A tryptophan held on a β-strand is the landmark of this site: a broad, flat, greasy surface with a second strand tryptophan nearby and an arginine at its edge. It belongs to the target, a 2Fe-2S ferredoxin-type domain-containing protein from Myxococcota. Proteins of this family typically carry an iron–sulfur cluster held by cysteines and use it to move electrons.

Target sequence: MTRPSAATIQFGRDFGALEVPVGTTLLAAAARAKAPLGNACRGQGVCRACAVRVVRGAELLDAPGELERRMQLDPGWRMACKTRVARGGQLQLWIPHWGGDLPCP

The binder is a nanobody, a single antibody domain that reaches its target mainly through three loops, CDR1, CDR2 and CDR3.

Starting design: QVQLVESGGGLVQPGGSLRLSCVDSRSISNIDFVNWYRQAPGKERELVAALGMFGYTYYADSVKGRFTISRDNAKNTVYLQMRDLKPEDTAVYYCNLISPRSSDYGPWGQGTQVTVSS

Predicted structure:
């Protein structure tokens, strides 16, 4: 068996799982899943409109870049427009309007 | 940490309206997501409505077209306008404010009881 080159992403409770290849941004993955997510700055990383909570699989994502670090997000939050799947596996993302219970802090 | 205070609940007949309020002593202008949850006895807490940055909204299917979430940053207040209320809307309603740059995902308040009964 070769190692996975894709991740399966669950978007909250109400939007189903979607398989995306390594290299896909979380914003693009949400768009493919039709999971509503803001992108008011059109992915330029200057607003928090695309912030998502990573419930499971943070180790599968690339490290935050300088623009994302400047946003000073709390642990467990990532800028979906600046975050790419770096390895295959199981990934679970959440924001309130995707449904499901609030993640523990 | 200052907790949210929900108010505006009460007893109302089916078809009636209520406007719930949620007040926080902190400025809410930095809050990315404002949400209302409800919990009926013996049931899990469920998301009813959410308002994200730039006006993006979510409503549970059971309340679409009847409930409207809004915020007034100048008054540090979040609202849930409920219309055409039904017995199944009976629950304790909780507001919740989330910022990705703050650990304000904290304890729930006491909520406000909404009872829809003839």
């Amino acid at each position: 068996m070769t190692r996975p080159s894709a991740a399966t992403i669950q978007f909250g409770r109400d939007f189903g799982a979607l398989e995306v290849p390594v290299g896909t941004t979380l914003l693009a993955a949400a768009a493919r899943a039709k999971a509503p997510l803001g992108n008011a700055c059109r992915g330029q990383g200057v607003c928090r409109a695309c912030a998502v909570r990573v419930v499971r699989g943070a180790e599968l994502l690339d490290a935050p870049g300088e623009l994302e670090r400047r946003m000073q997000l709390d642990p467990g939050w990532r800028m979906a427009c600046k975050t790419r799947v770096a390895r295959g596996g199981q990934l679970q993302l959440w924001i309130p309007h995707w449904g499901g219970d609030l993640p523990c802090p | 940490q200052v907790q949210l205070v929900e108010s505006g609940g009460g007893l109302v007949q089916p078809g009636g309206s209520l406007r719930l309020s949620c007040v926080d002593s902190r400025s809410i202008s930095n809050i990315d997501f404002v949400n209302w949850y409800r919990q009926a006895p013996g049931k899990e807490r469920e998301l009813v409505a959410a308002l994200g940055m730039f006006g993006y909204t979510y409503y549970a299917d059971s309340v679409k077209g009847r409930f409207t979430i809004s915020r007034d940053n100048a008054k540090n207040t979040v609202y849930l306008q409920m219309r055409d209320l039904k017995p199944e809307d009976t629950a304790v309603y909780y507001c919740n404010l989330i910022s990705p740059r703050s650990s304000d995902y904290g304890p729930w308040g006491q909520g406000t009881q909404v009872t829809v009964s003839s």

Numbering runs sequentially along each chain, not by an antibody scheme. The structures and binding effects described here are all computed; none has been measured.

The landmark is the target's W77, with W94 as its neighbor. In the starting model, binder F33 (CDR1) and I98 (CDR3) both pack on W77, and F33 also reaches I95, P96 and H97. Binder D32 forms a salt bridge with the target's R48. F54 (CDR2) lies against A40 and A49, while the tip of CDR3 runs along D74 through backbone hydrogen bonds. Each variant below is compared with the working design, the best one so far.

## Variant 1: S to K at position 99, P to T at position 100

Together, these two CDR3 edits are expected to hurt binding, and the working design stays as it is. Before the change, S99 has no steady target contact, while P100 packs on the target's A51 and W77 and shares a backbone–backbone hydrogen bond with D74. The variant yields no model firm enough to show new contacts. One possible reason is that T puts a polar group against a greasy patch, but K99 arrives with it, so the blame cannot be divided.

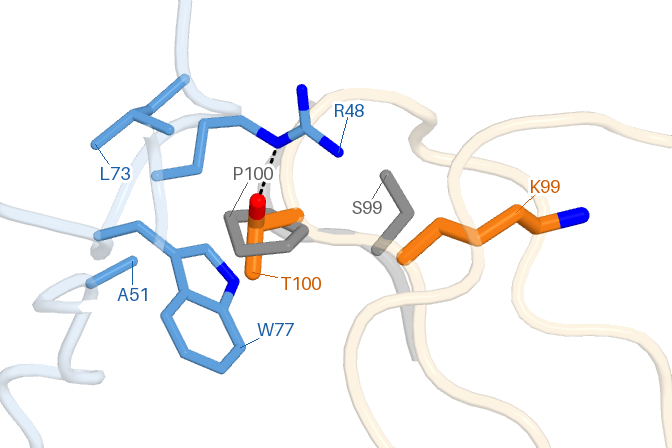
S to K at position 99 and P to T at position 100, with old side chains gray, new ones orange, and target residues R48, A51, L73 and W77 blue. These views use one predicted model apiece and draw its polar contacts as dashes; the text counts only contacts that most of the models share.

## Variant 2: Y to D at position 105

This single CDR3 edit is predicted to be harmful, so Y105 stays. In the working design its ring rests on the target's P105. D is smaller and negatively charged, and a proline side chain offers a charge nothing to pair with, which may be the problem. The new interface is not modelled reliably, so this remains an inference.

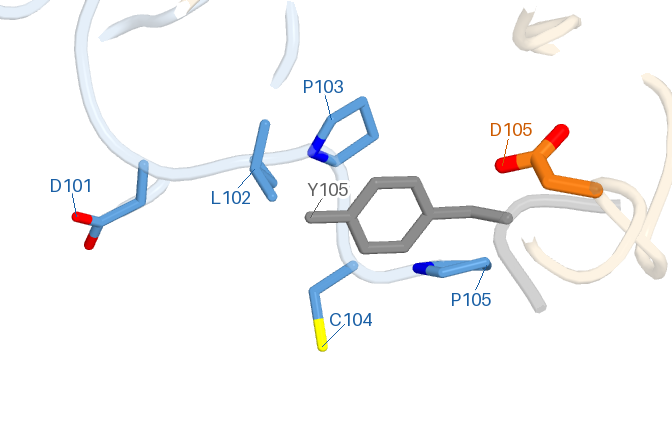
Y to D at position 105, drawn with target residues D101, L102, P103, C104 and P105.

## Variant 3: N to F at position 35

The predicted effect of this CDR1 edit is negative, and N35 is kept. N35 sits against the target's P96. A greasy ring might seem a natural partner for proline, yet the prediction goes the other way. F is much bulkier and more rigid than N, so a lack of room is a reasonable guess, though no dependable model of the variant shows a clash.

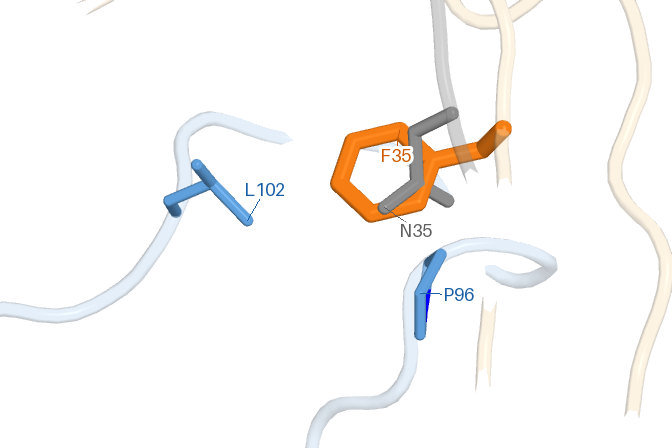
N to F at position 35, drawn with target residues P96 and L102.

## Variant 4: F to L at position 33, F to L at position 54

This pair is predicted to destabilize the complex strongly, and neither edit is carried forward. F33 covers the target's W77, I95, P96 and H97; F54 covers A40 and A49. L is still greasy but lacks the flat aromatic face, which probably matters most beside a tryptophan. The variant's own contacts cannot be read with confidence, and the pair does not show which loss weighs more.

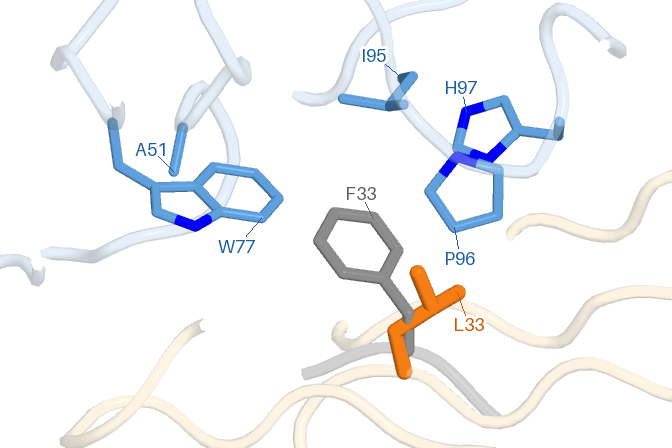
F to L at position 33, laid onto the earlier design's pose, with target residues A51, W77, I95, P96 and H97.

## Variant 5: F to L at position 54, Y to H at position 105

As a pair, these edits are predicted to be harmless, neither gaining nor losing much, and the working design does not change. L54 packs on the target's G38 and A40. H105 loses the steady contact with P105, as framework residue W108 does with L102, while M53 picks up A49.

Two earlier results now read differently. L at position 54 appears here without a large penalty, which shifts suspicion in the previous variant toward position 33. And since H105 gives up its packing at no clear cost, the charge of D may matter more than the lost ring.

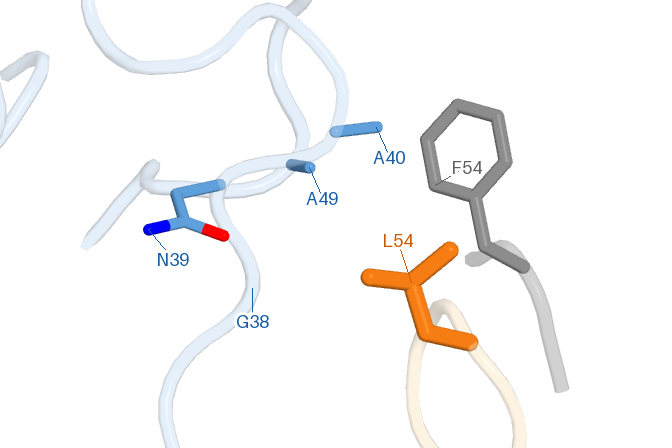
F to L at position 54, drawn with target residues G38, N39, A40 and A49.

## Variant 6: F to V at position 54, S to Y at position 102

The predicted effect of this pair is close to nil, and the working design stands. V54 is shorter than F and only grazes the target's G38, A40 and A49. Y102 keeps the backbone hydrogen bond to D74, which does not depend on the side chain. Binder R101 also gains a hydrogen bond to the backbone of M71. That gain may offset the thinner contact at 54, but the two edits are not separated.

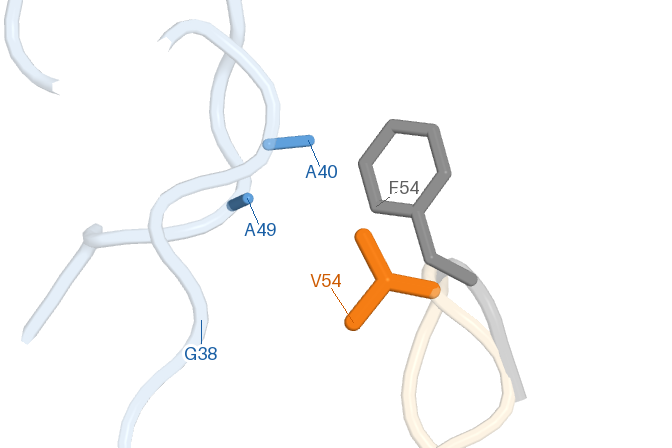
F to V at position 54, drawn with target residues G38, A40 and A49.

## Variant 7: V to I at position 34, G to A at position 52

These two edits are predicted to help, and both enter the working design. Neither residue, in CDR1 or CDR2, has a steady target contact before or after. The only listed gain is P100 packing on the target's L73. The contacts therefore do not really explain the result. Each edit adds a little greasy bulk, and a subtle effect on the loops is possible, but nothing here demonstrates it.

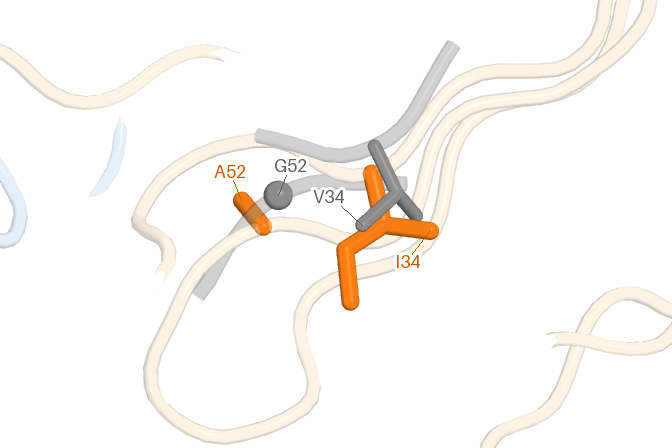
V to I at position 34 and G to A at position 52, with no target residue close enough to be drawn.

## Variant 8: F to D at position 54, I to L at position 98

The combination is expected to hurt badly, and the working design is unchanged. F54 now packs on the target's A40, C47 and A49, and I98 on W77, W94 and L102. Swapping I for L keeps a greasy side chain of the same size. Swapping F for D puts a charge into a greasy pocket, which looks the more disruptive change, but this pair alone cannot prove it.

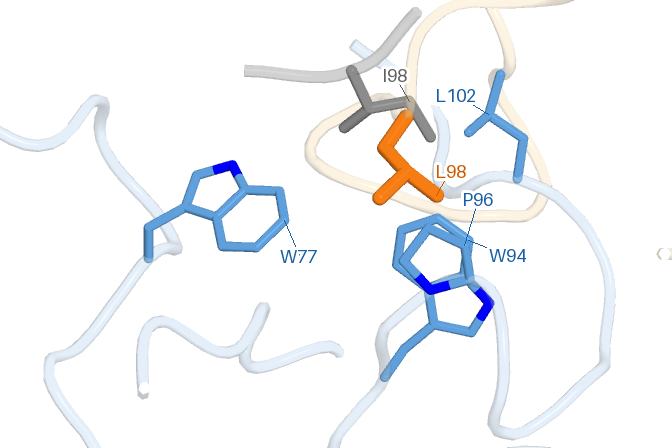
I to L at position 98, laid onto the earlier design's pose, with target residues W77, W94, P96 and L102.

## Variant 9: F to D at position 54

Alone, this edit is predicted to be very harmful, and F54 remains. The same contacts with the target's A40, C47 and A49 are at stake. L and V, each tried with a partner, are tolerated here, so the position seems to accept smaller greasy side chains but not a charged one. The single edit is also enough to account for a large loss like the previous one.

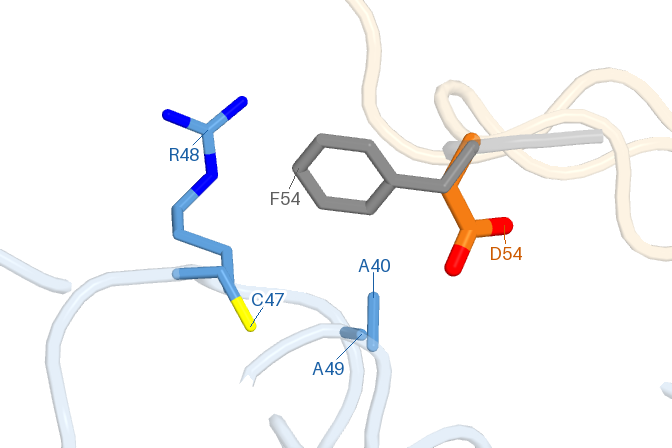
F to D at position 54, laid onto the earlier design's pose, with target residues A40, C47, R48 and A49.

## Variant 10: Y to N at position 58, S to R at position 102

No clear change is predicted from this pair, and neither edit is kept. N58 still packs on the target's H97 and adds hydrogen bonds to D14 and to the backbone of H97. Meanwhile R102 makes only slight contact with D74, and P100 no longer packs on L73. New polar contacts and lost ones may roughly cancel.

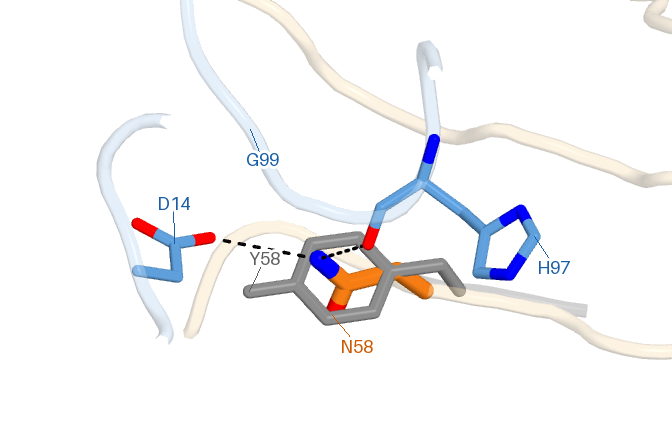
Y to N at position 58, with the old binder laid onto the new pose and target residues D14, H97 and G99 drawn.

## Variant 11: A to V at position 50, Y to Q at position 56

This CDR2 pair is predicted to stabilize the complex, and both edits join the working design. V50 packs firmly on the target's H97, which A50 only grazed. Q56 gives up Y56's packing on P36 and H97 and just brushes G38. The larger greasy side chain at 50 is a plausible source of the gain, though the pair is never split.

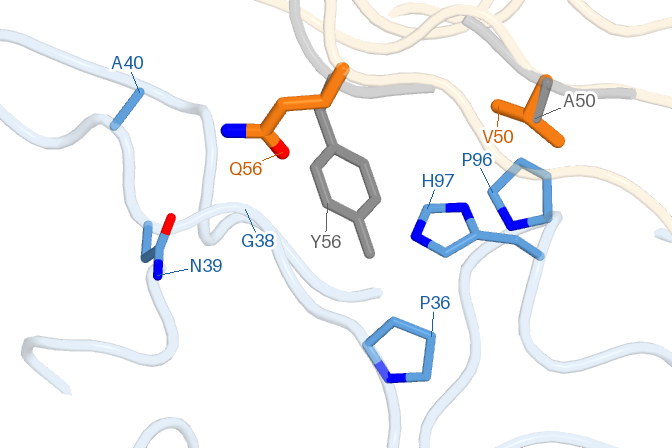
A to V at position 50 and Y to Q at position 56, drawn with target residues P36, G38, N39, A40, P96 and H97.

## Variant 12: M to N at position 53, Q to S at position 56

These edits are predicted to make little difference, so M53 and Q56 stay. M53 packs on the target's R48; N53 instead forms a hydrogen bond to the R48 backbone. S56 has no steady contact, but Q56 had little to lose. One kind of contact appears to replace another at about equal value.

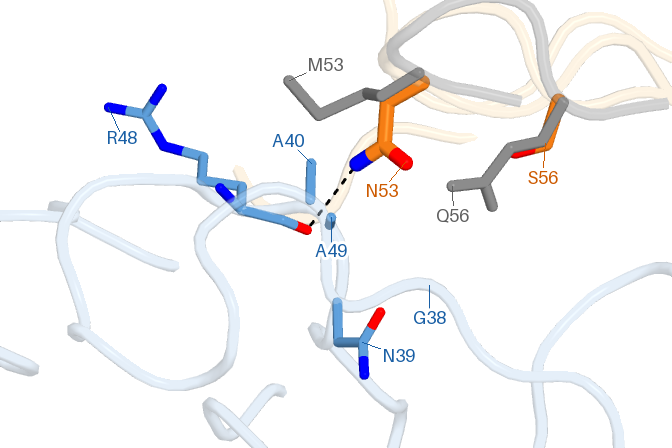
M to N at position 53 and Q to S at position 56, drawn with target residues G38, N39, A40, R48 and A49.

## Variant 13: Y to D at position 58, S to G at position 103

The predicted effect is strongly negative, and the working design holds. Y58 packs on the target's P36 and H97, while S103 makes a backbone hydrogen bond to D74. D58 would bring a negative charge near the target's D14, which N58 could reach without that penalty. Repulsion is thus a fair inference, but G103 may contribute too.

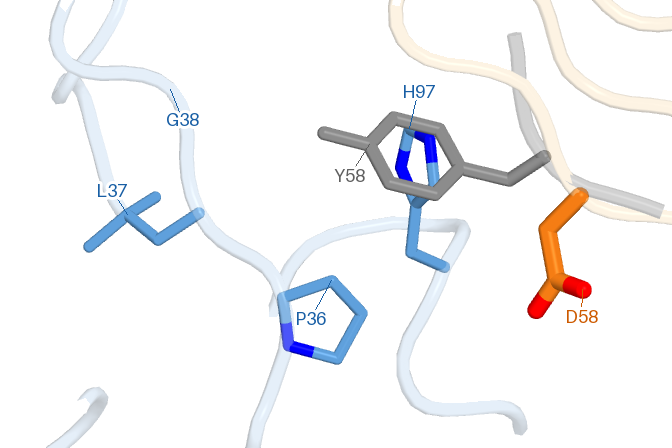
Y to D at position 58, drawn with target residues P36, L37, G38 and H97.

## Variant 14: N to M at position 35, I to L at position 98

This pair is predicted to be harmless but no improvement, and it is set aside. M35 still packs on the target's P96. L98 keeps W77, W94 and L102 and adds P96, while P100 loses A51. Flexible M seems easier to fit at 35 than rigid F, and L looks like a fair substitute for I at 98.

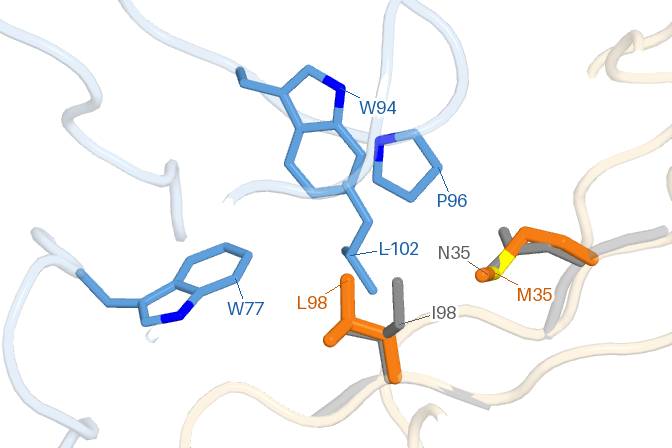
N to M at position 35 and I to L at position 98, drawn with target residues W77, W94, P96 and L102.

## Variant 15: S to P at position 102

This single edit is predicted to destabilize the complex severely, and S102 is retained. S102 offers a backbone hydrogen bond to the target's D74. Y and R, each tried with a partner, are tolerated here, even though R weakens the D74 contact. The likelier trouble with P is therefore its rigid ring, which restricts the shape of the loop.

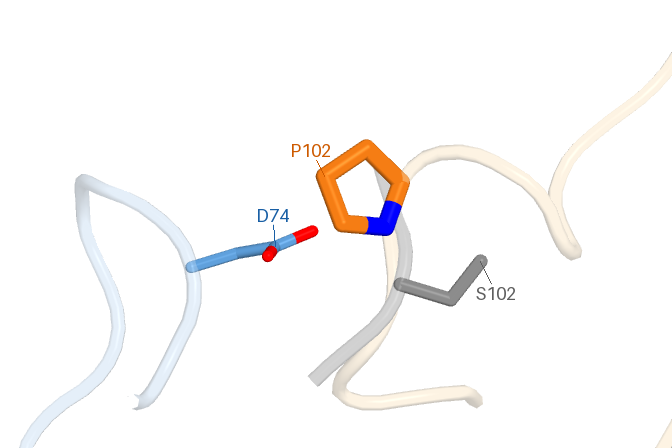
S to P at position 102, laid onto the earlier design's pose, with target residue D74.

## Variant 16: Y to M at position 58, R to K at position 101

Together these edits are expected to hurt a great deal, and neither is adopted. Y58 packs on the target's P36 and H97. R101 lies along R48, Q72 and L73 despite sharing R48's positive charge. K keeps that charge, so the change brings no electrostatic relief, and M removes Y's aromatic ring. Which edit does the damage is left open.

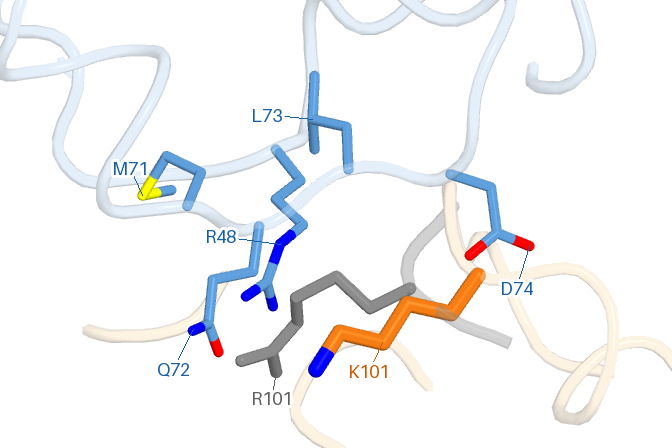
R to K at position 101, drawn with target residues R48, M71, Q72, L73 and D74.

## Variant 17: P to V at position 100

This lone edit is predicted to be helpful, and V100 enters the working design. It keeps the packing on the target's A51 and W77 and the backbone–backbone hydrogen bond with D74, and adds packing on R48. M53 gains A49, while S102 loses its backbone hydrogen bond to D74. A fully greasy side chain suits this patch, which may also be why polar T fared poorly, though T came with K99.

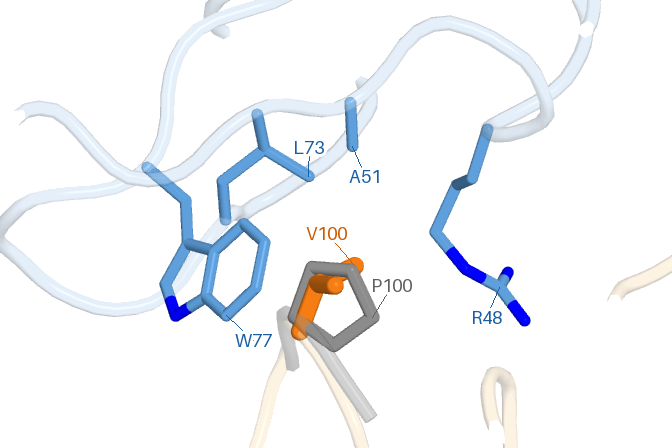
P to V at position 100, drawn with target residues R48, A51, L73 and W77.

## The final design

The last working design is the best overall, and it is predicted to bind far better than the start. It carries I34, V50, A52, Q56 and V100. Its modelled interface is held with only moderate confidence.

Final design: QVQLVESGGGLVQPGGSLRLSCVDSRSISNIDFINWYRQAPGKERELVAVLAMFGQTYYADSVKGRFTISRDNAKNTVYLQMRDLKPEDTAVYYCNLISVRSSDYGPWGQGTQVTVSS

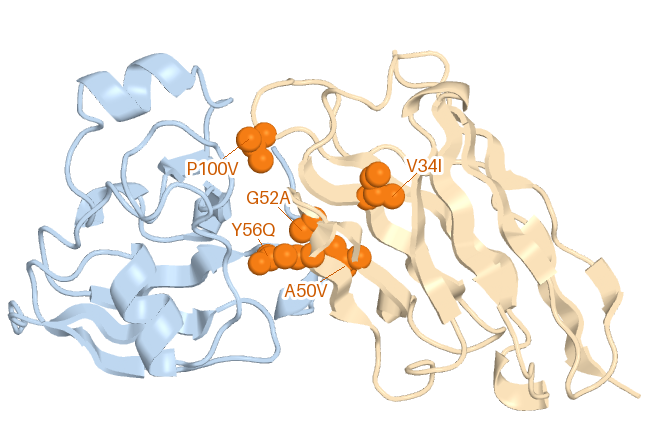
The whole final complex, target pale blue and binder pale orange, with the side chains that differ from the start as orange spheres.

## What this target wants from a binder

The predictions favor a greasy core over the target's W77 and W94. I98 supplies part of it, and L looks acceptable there. F33 spans W77, I95, P96 and H97; its aromatic ring is probably worth keeping, although L33 was tried only alongside L54. At 100, V is favored, packing on A51 and W77.

Around that core, position 54 wants a greasy side chain against A40, C47 and A49. F is the safe choice, L and V seem tolerable, and D is strongly disfavored. Position 50 appears to benefit from V against P96 and H97, though Q56 arrived with it. Position 35 has room for N, and apparently M, but not F.

At the polar edge, D32 pairs with the target's R48, a sensible match of opposite charges that no variant tests. Y58 is best kept: N looks tolerable, while D and M appear only in pairs that do badly. R101 also merits caution, since its one replacement, K, came with M58. Position 102 accepts varied side chains but not P. At 105, Y is favored and D is not, while H seems tolerable.

Above all, the predictions advise against placing negative charge at 54 or 105, or stiffening the loop at 102. They also favor testing paired edits singly before trusting either one.